# Refining a nanobody against an NlpC/P60 domain-containing protein, edit by edit

The target is the NlpC/P60 domain-containing protein from Priestia koreensis.

Target sequence, numbered from its first residue: MSTETLKNLGSPVPVSDMQPGDLVFFDTYKKDGHVGIYAGNGKFLECQGKTGVYIADMSKGYFQRKFNGRVRRI

Starting nanobody, also numbered straight along the chain: QVQLVESGGGLVRPGGSLRLSCAASGSDLSDAIFGWYRQAPGKQRELVARIKNGIPLEYADSVKGRFTISRDNAKNAVYLQMNSLKPEDTAVYYCNAFLVTARLPSYWGQGTQVTVSS

Structure prediction before any mutation:
């Protein structure tokens, strides 16, 4: 399922109500070009192709800058 | 302590323009998502526009093409240029700042009244 399909999946969630399990979106190479699953404490889960699921940090650095405020709850 | 102070509201005739300002102070908000929300009497507060790093993220459908959100990083201020105003734009307009940290803090201003009336 592509990021284009995922950005409209489920229900919109205000960023202030973001909870673990919500989809979080980032403006990387394009608007909504990267998506992850919020894991609490400013962290999110992402898949890197066939290599597995990784924890990344959206509370600082690159992903904090790229987070675009779109949050979807499935 | 983060403080957000809105200004620029007022009374304007339909078709007119207003520019709202939100001055932010108290912390480094460089990576915050800033937003303008509005609340009309008897209605729930609704999103109008959001911006991050000088790039607009979203506009409500009802204001697209008429309102423009912008940010002046040097002045730590966020603006809402409102053109072609309509009576249904009448509301108290609130500035909001949200920063992704472990705590997910959200900050609100006190609001500025916008009234669009003949």
């Amino acid at each position: 399922m592509s990021t284009e399909t995922l950005k409209n999946l489920g229900s919109p969630v205000p960023v202030s109500d973001m909870q673990p399990g919500d989809l979080v979106f980032f403006d990387t190479y394009k608007k909504d070009g990267h998506v992850g699953i919020y894991a609490g404490n400013g962290k999110f889960l992402e898949c890197q192709g066939k290599t597995g699921v990784y924890i990344a940090d959206m509370s600082k650095g690159y992903f904090q800058r790229k987070f675009n405020g779109r949050v979807r709850r499935i | 302590q983060v403080q957000l102070v809105e200004s620029g509201g007022g009374l304007v005739r339909p078709g007119g323009s207003l520019r709202l300002s939100c001055a932010a102070s108290g912390s480094d908000l460089s990576d915050a998502i800033f937003g303008w929300y509005r609340q009309a009497p008897g209605k729930q507060r609704e999103l109008v526009a959001r911006i991050k790093n000088g790039i607009p993220l979203e506009y409500a459908d009802s204001v697209k093409g008429r309102f423009t959100i912008s940010r002046d990083n040097a002045k730590n201020a966020v603006y809402l240029q409102m053109n072609s105003l309509k009576p249904e734009d009448t509301a108290v307009y609130y500035c909001n700042a949200f920063l992704v940290t472990a705590r997910l803090p959200s900050y609100w201003g006190q609001g500025t009244q916008v009234t669009v009336s003949s």

Nothing here was measured at the bench: the structures, and every effect on binding, are a model's predictions.

## I33L + K52R

The first candidate joined two edits in the nanobody, I33L in CDR1 and K52R in CDR2. The starting design had no pose the model could trust, so nothing reliable can be said about what I33 or K52 touched.

The candidate ranked much higher than the start and became the best design so far. In its modelled complex, L33 sat against target F67 and N68. The R52 side chain hydrogen-bonded to the backbone of target Q64 and F67 and lay against R65. Arginine's broad, flat charged group can bond and make contact at once, which may have helped, but the two edits came together and neither can be given the credit.

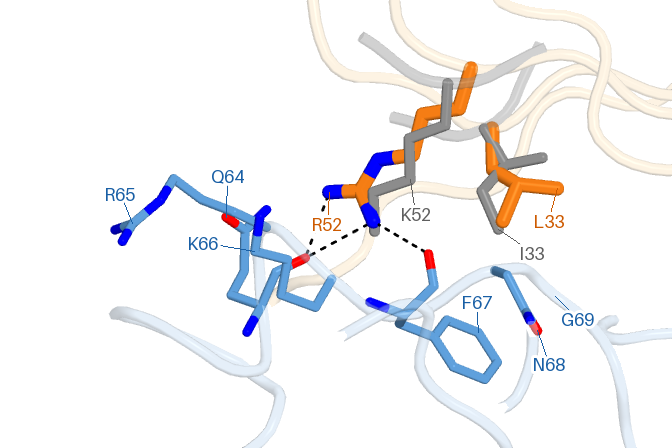
Close-up of K52R + I33L, with the old side chains in gray, the new ones in orange and target residues Q64, R65, K66, F67, N68 and G69 in blue. Only one of the repeated predictions is pictured each time, with dashes for its possible hydrogen bonds; the text follows the consensus of the predictions, so the two can differ.

## S106M

S106 lies in CDR3, where its small side chain rested against target S16. The edit put the longer, oily methionine in its place.

Predicted binding was sharply reduced, and the best design so far stayed as it was. The model no longer gave a dependable pose, so M106 has no contacts worth reading. A likely reason is size: methionine may need more room than serine left beside S16.

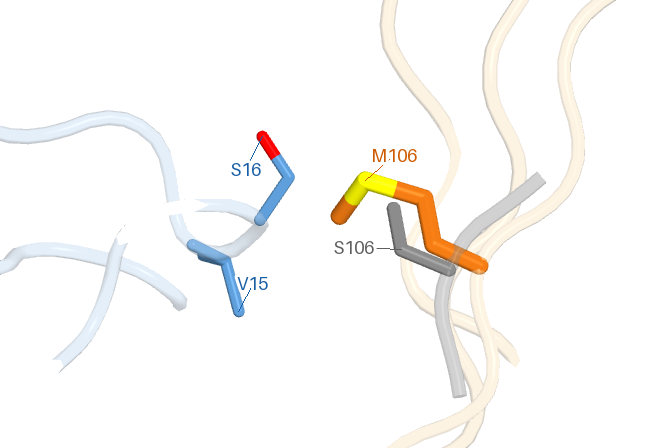
Close-up of S106M, with target residues V15 and S16.

## L57P

In CDR2, L57 did two jobs. Its backbone hydrogen-bonded to target K31, and its side chain covered part of N68. The edit replaced it with proline.

This candidate scored far below the best design so far and was not kept. Its placement on the target was no longer reliable, so the new contacts are unknown. Proline's ring restricts the backbone, which probably suits poorly a position that bonds through its backbone.

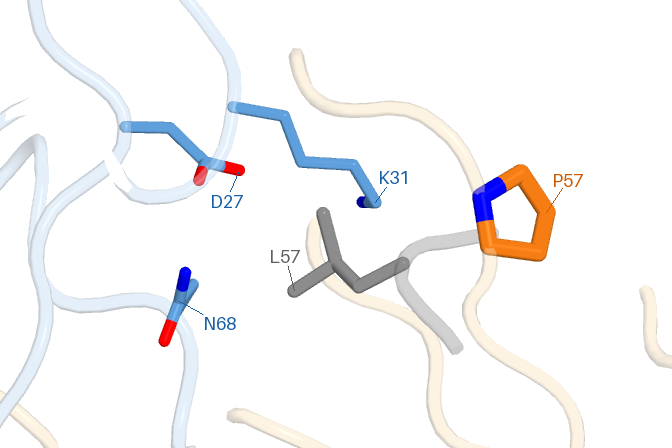
Close-up of L57P, the variant laid onto the earlier design's pose, with target residues D27, K31 and N68.

## R50K

R50, also in CDR2, reached the loop near the end of the target. Its side chain hydrogen-bonded to the backbone of G69 and lay against that same glycine. Lysine keeps the positive charge but has a slimmer tip.

The candidate ranked lower, a plain loss rather than a large one, and R50 was retained. K50 still hydrogen-bonded to the backbone of G69, and to that of N68 as well, but it no longer lay against G69. Elsewhere, binder V100 gained contact with target M58, while binder Y37 lost P14. The charge and the hydrogen bonding survived, so the missing contact from arginine's flat group is the likelier cause.

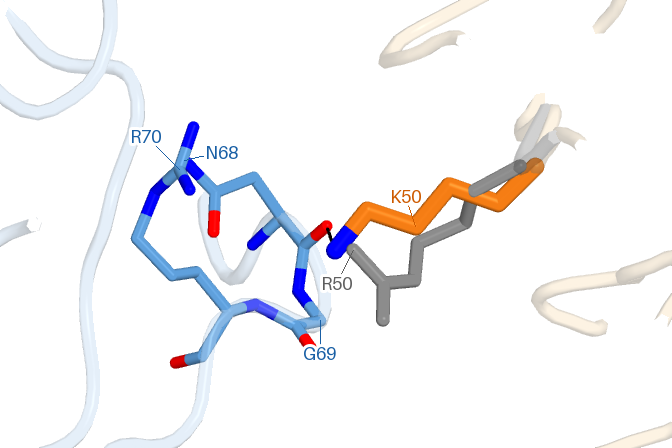
Close-up of R50K, with target residues N68, G69 and R70.

## L104F

L104 in CDR3 touched target M18 and Y38. The edit exchanged its branched side chain for a larger aromatic ring.

Predicted binding improved, and F104 was carried forward in the new best design so far. F104 kept M18 and Y38 and added G42, M58 and S59. Nearby, binder F98 shifted, gaining S16 and giving up F67. The simplest inference is that the larger ring covers more of this mostly oily patch than leucine could.

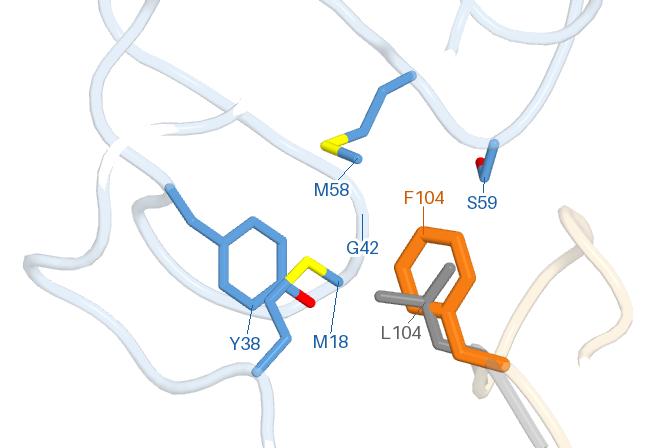
Close-up of L104F, with target residues M18, Y38, G42, M58 and S59.

## F98L

F98 is another aromatic residue in CDR3, and it sat against target V15 and S16. The edit made it leucine, still oily but smaller and without a ring.

The modelled interface deteriorated badly, and F98 stayed. L98 held on to V15 but lost S16. The disturbance spread: F104 gained V15 and F67 but left G42, L33 lost G69, and Y37 lost P14. Leucine probably fills too little of the space that the phenylalanine ring occupied, leaving its neighbours to rearrange.

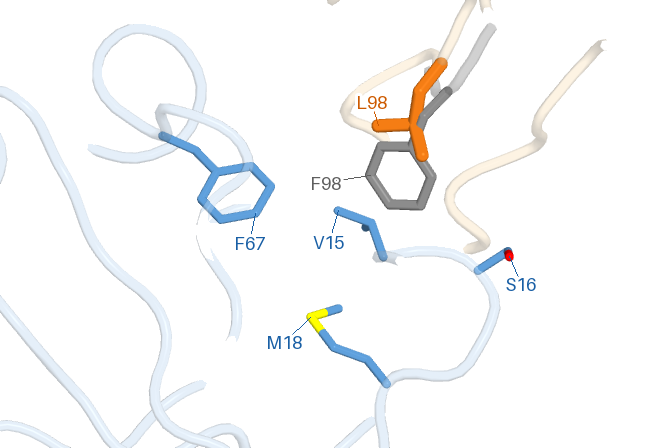
Close-up of F98L, with target residues V15, S16, M18 and F67.

## V100P + F104L

This candidate carried two CDR3 edits. V100 hydrogen-bonded through its backbone to target Q64 and also rested on Q64 and F67. F104 covered M18, Y38, G42, M58 and S59.

Together the edits ranked far lower than the best design so far, which did not change. The model offered no trustworthy pose, so neither P100 nor L104 can be assigned contacts. Proline may have disturbed the backbone at 100, and leucine is smaller than the ring at 104, but this candidate cannot separate the two effects.

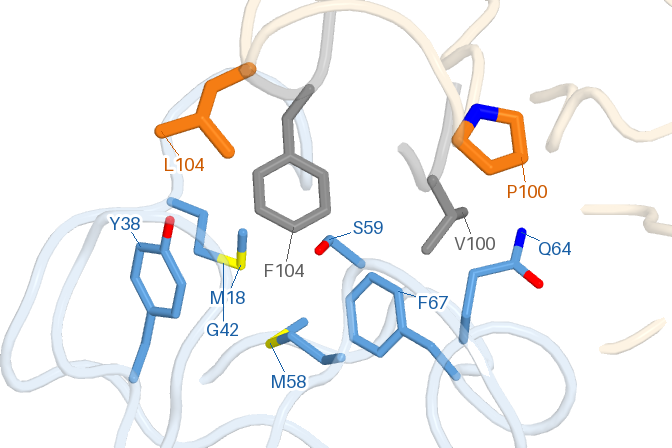
Close-up of F104L + V100P, the variant laid onto the earlier design's pose, with target residues M18, Y38, G42, M58, S59, Q64 and F67.

## R52K

At position 52 in CDR2, the R52 side chain hydrogen-bonded to the backbone of target Q64 and F67 and lay against R65. The edit to lysine preserved the charge.

Predicted affinity was much lower, and R52 remained. Yet K52 still hydrogen-bonded to the backbone of Q64 and F67, and added that of R65. What disappeared was the contact along the R65 side chain, together with a hydrogen bond from binder D31 to Q64 and the contact of L33 with G69. Hydrogen bonds alone therefore do not account for the drop; arginine's broader flat group may matter here.

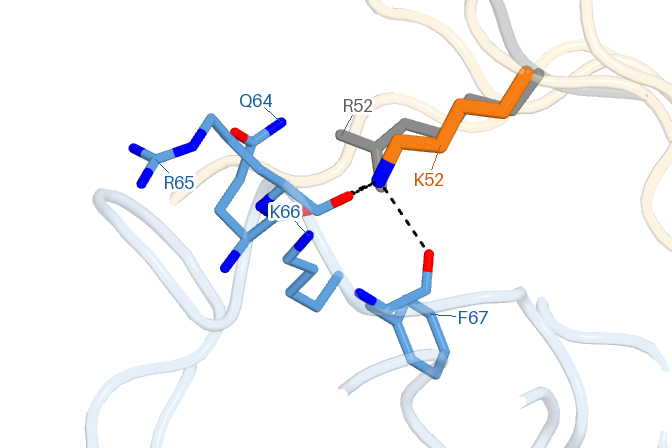
Close-up of R52K, with target residues Q64, R65, K66 and F67.

## F98Y

F98 again rested on target V15 and S16. Tyrosine keeps the aromatic ring and adds one polar hydroxyl group.

The candidate fell far below the best design so far, and phenylalanine was kept. Y98 touched the same two residues as before, so the direct contacts do not explain the result. Changes appeared around it: F104 gained V15 and F67 but lost G42, Y37 lost P14, and the backbone bond from L57 to K31 was gone. One possibility is that the added hydroxyl was poorly accommodated in oily surroundings.

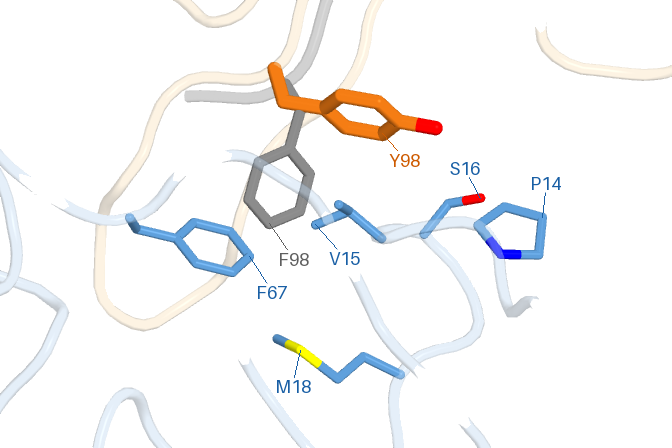
Close-up of F98Y, with target residues P14, V15, S16, M18 and F67.

## R50S

R50 still hydrogen-bonded through its side chain to the backbone of target G69 and lay against that residue. Serine is short and uncharged.

The predicted loss was large, and the best design so far held its place. No dependable pose came out, so S50 cannot be given any contacts. Serine is probably too short to replace what arginine did at G69.

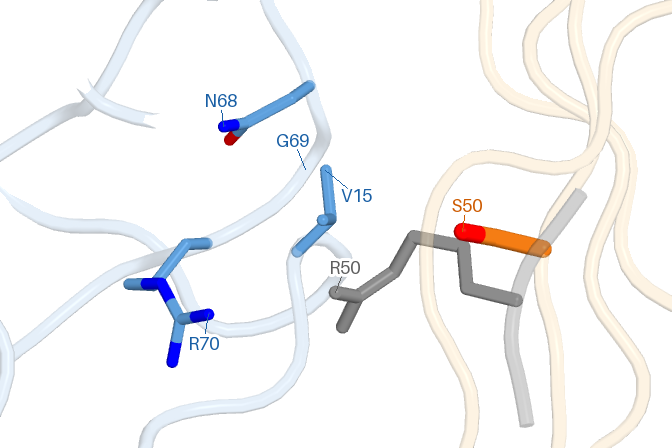
Close-up of R50S, with target residues V15, N68, G69 and R70.

## L57N

L57 bonded to target K31 through its backbone and covered N68 with its side chain. Asparagine is close to leucine in size, but polar.

Predicted binding was again strongly reduced, and L57 stayed. N57 made only a marginal contact with K31. Around it, binder E58 formed a salt bridge with K31, and R50 hydrogen-bonded to the backbone of N68 but came near the equally positive R70. L33 lost its contacts with F67, N68 and G69. The new polar contacts did not make up for the loss, perhaps because asparagine cannot supply leucine's oily surface.

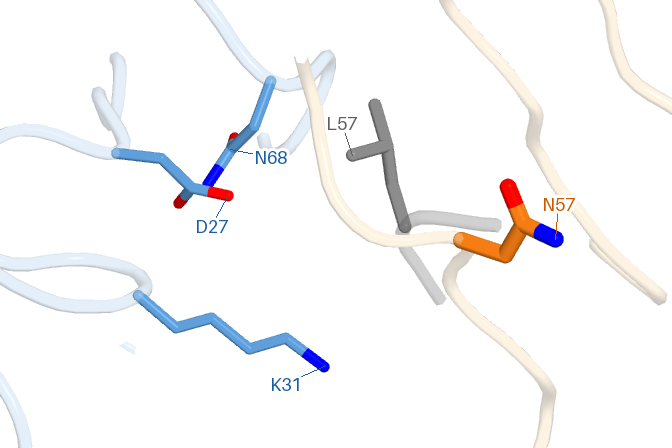
Close-up of L57N, with target residues D27, K31 and N68.

## R50L + S106G

Two edits were joined here, R50L in CDR2 and S106G in CDR3. R50 was bonded to the backbone of target G69 and rested on it, while S106 touched S16.

The pair ranked far below the best design so far, which stood. The nanobody was modelled in a different position on the target, where L50 came only loosely near A39, L45 and I55 and G106 had no lasting contact. Leucine has neither charge nor a side chain able to hydrogen-bond, which may have loosened the original hold on G69. The share owed to S106G is unknown.

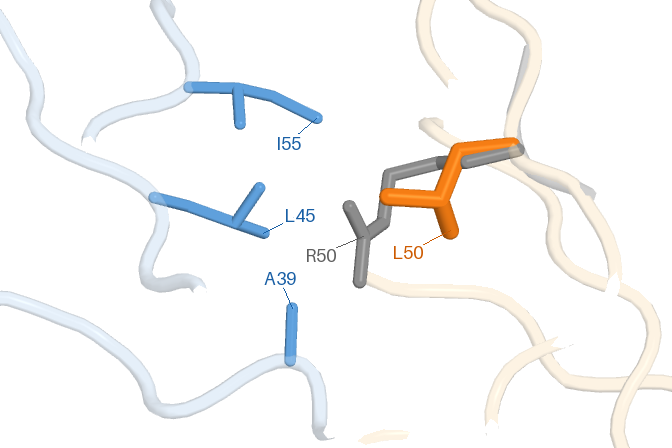
Close-up of R50L, the old binder laid onto the new pose, with target residues A39, L45 and I55.

## R103G

R103 is in CDR3, next to F104, but had no lasting contact with the target. The edit removed its long, charged side chain altogether.

This candidate scored above the best design so far and replaced it. G103 did not touch the target steadily either. Binder F98 gained F67, while S106 lost S16. These contacts do not clearly explain the gain; glycine's flexibility might have let the loop settle a little differently, but that is only a guess.

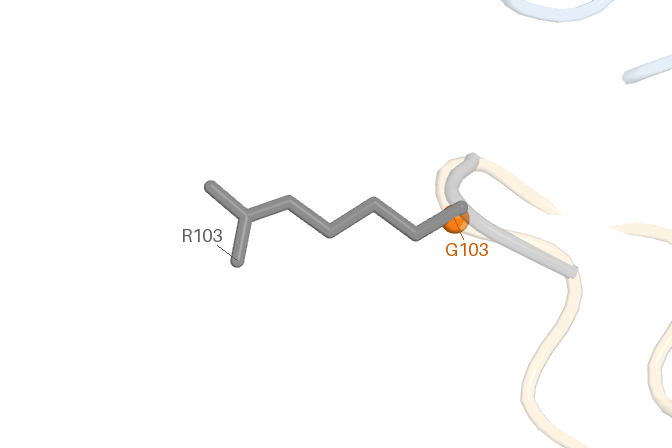
Close-up of R103G, with no target residue close enough to be drawn.

## R52W

R52 hydrogen-bonded through its side chain to the backbone of target Q64 and F67 and lay against R65. Tryptophan offers a large aromatic surface but no charge.

The modelled interface deteriorated severely, and R52 was kept. The nanobody moved to another pose, in which W52 hydrogen-bonded to the backbone of G21 and sat against G21 and I37. A flat surface without arginine's charge was apparently not enough to hold the original site.

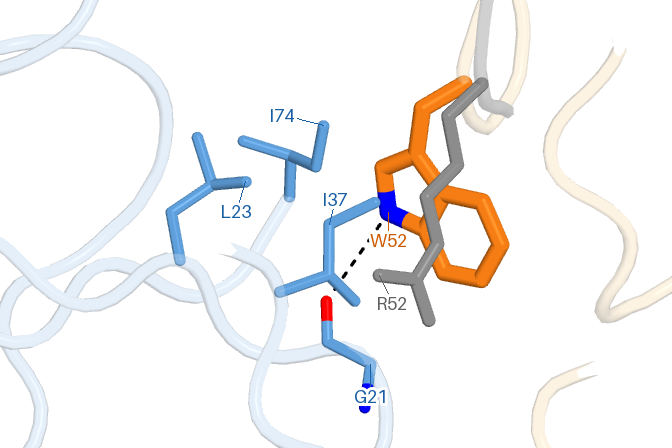
Close-up of R52W, the old binder laid onto the new pose, with target residues G21, L23, I37 and I74.

## R50K + F104V

This candidate paired R50K with F104V. R50 was bonded to the backbone of target G69 and rested on it; F104 spanned M18, Y38, G42, M58 and S59.

Predicted affinity was far lower, and neither edit was adopted. With no reliable pose, the new contacts cannot be described. R50K alone had earlier brought a smaller loss, in a design that still had L104. Valine, much smaller than phenylalanine, may therefore have added to the damage, though the pair does not prove it.

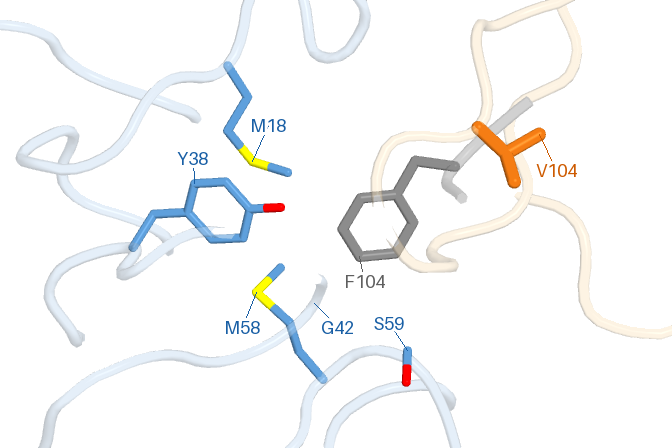
Close-up of F104V, with target residues M18, Y38, G42, M58 and S59.

## F104L

Here F104 alone was changed to leucine, in the design that already had G103. The ring had been touching target M18, Y38, G42, M58 and S59.

The candidate ranked lower, by a plain margin, so F104 stayed. L104 kept only Y38. S106 regained S16, while F98 lost it. This agrees with the inference that the wider ring is useful because it covers more of the patch.

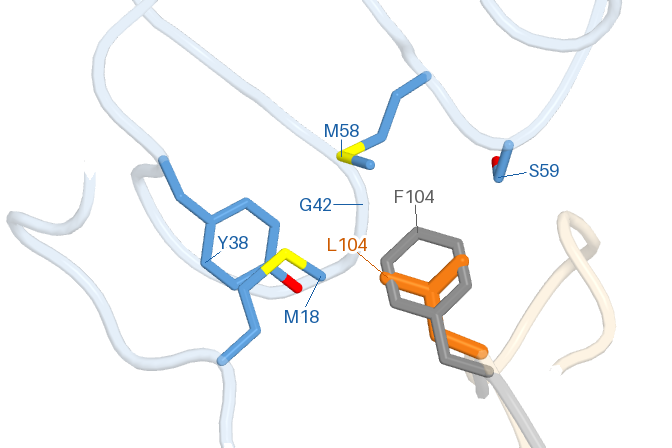
Close-up of F104L, with target residues M18, Y38, G42, M58 and S59.

## The best design overall

The best design overall was the one reached with R103G. It carries I33L, K52R, L104F and R103G, and its predicted binding ranks far above that of the start, with a confidently modelled interface.

Final sequence: QVQLVESGGGLVRPGGSLRLSCAASGSDLSDALFGWYRQAPGKQRELVARIRNGIPLEYADSVKGRFTISRDNAKNAVYLQMNSLKPEDTAVYYCNAFLVTAGFPSYWGQGTQVTVSS

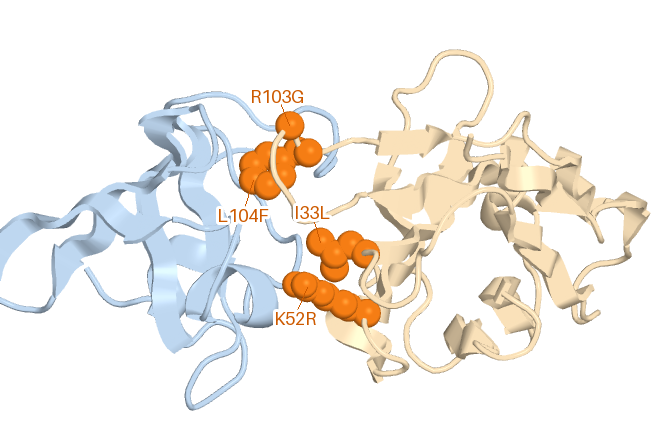
The whole final complex, with the target in pale blue, the binder in pale orange and the side chains that differ from the start as orange spheres.

## What this target wants from a binder

The predictions favor arginine at binder positions 50 and 52, where the side chains reach the backbone of target G69 and of Q64 and F67. Lysine kept hydrogen bonds at both positions yet ranked lower, so positive charge alone does not seem to be enough. Serine at 50 and tryptophan at 52 fared much worse, as did leucine at 50, though that came with S106G.

They also favor aromatic, oily side chains in CDR3. Phenylalanine at 104 suits the patch formed by M18, Y38, G42, M58 and S59, and leucine there was weaker. Phenylalanine at 98 suits V15, S16 and F67; both a smaller side chain and an added hydroxyl were costly.

Leucine at 57 is favored for its backbone bond to K31 and its cover over N68, with proline and asparagine best avoided. L33 lies against F67, N68 and G69, but its own benefit was never isolated. V100 bonds through its backbone to Q64, so proline there looks risky, although it was tried only alongside F104L. At 106, methionine is disfavored, while glycine's effect remains unclear.

Finally, a residue without target contacts can still matter: glycine was favored over arginine at 103, for reasons the contacts leave open.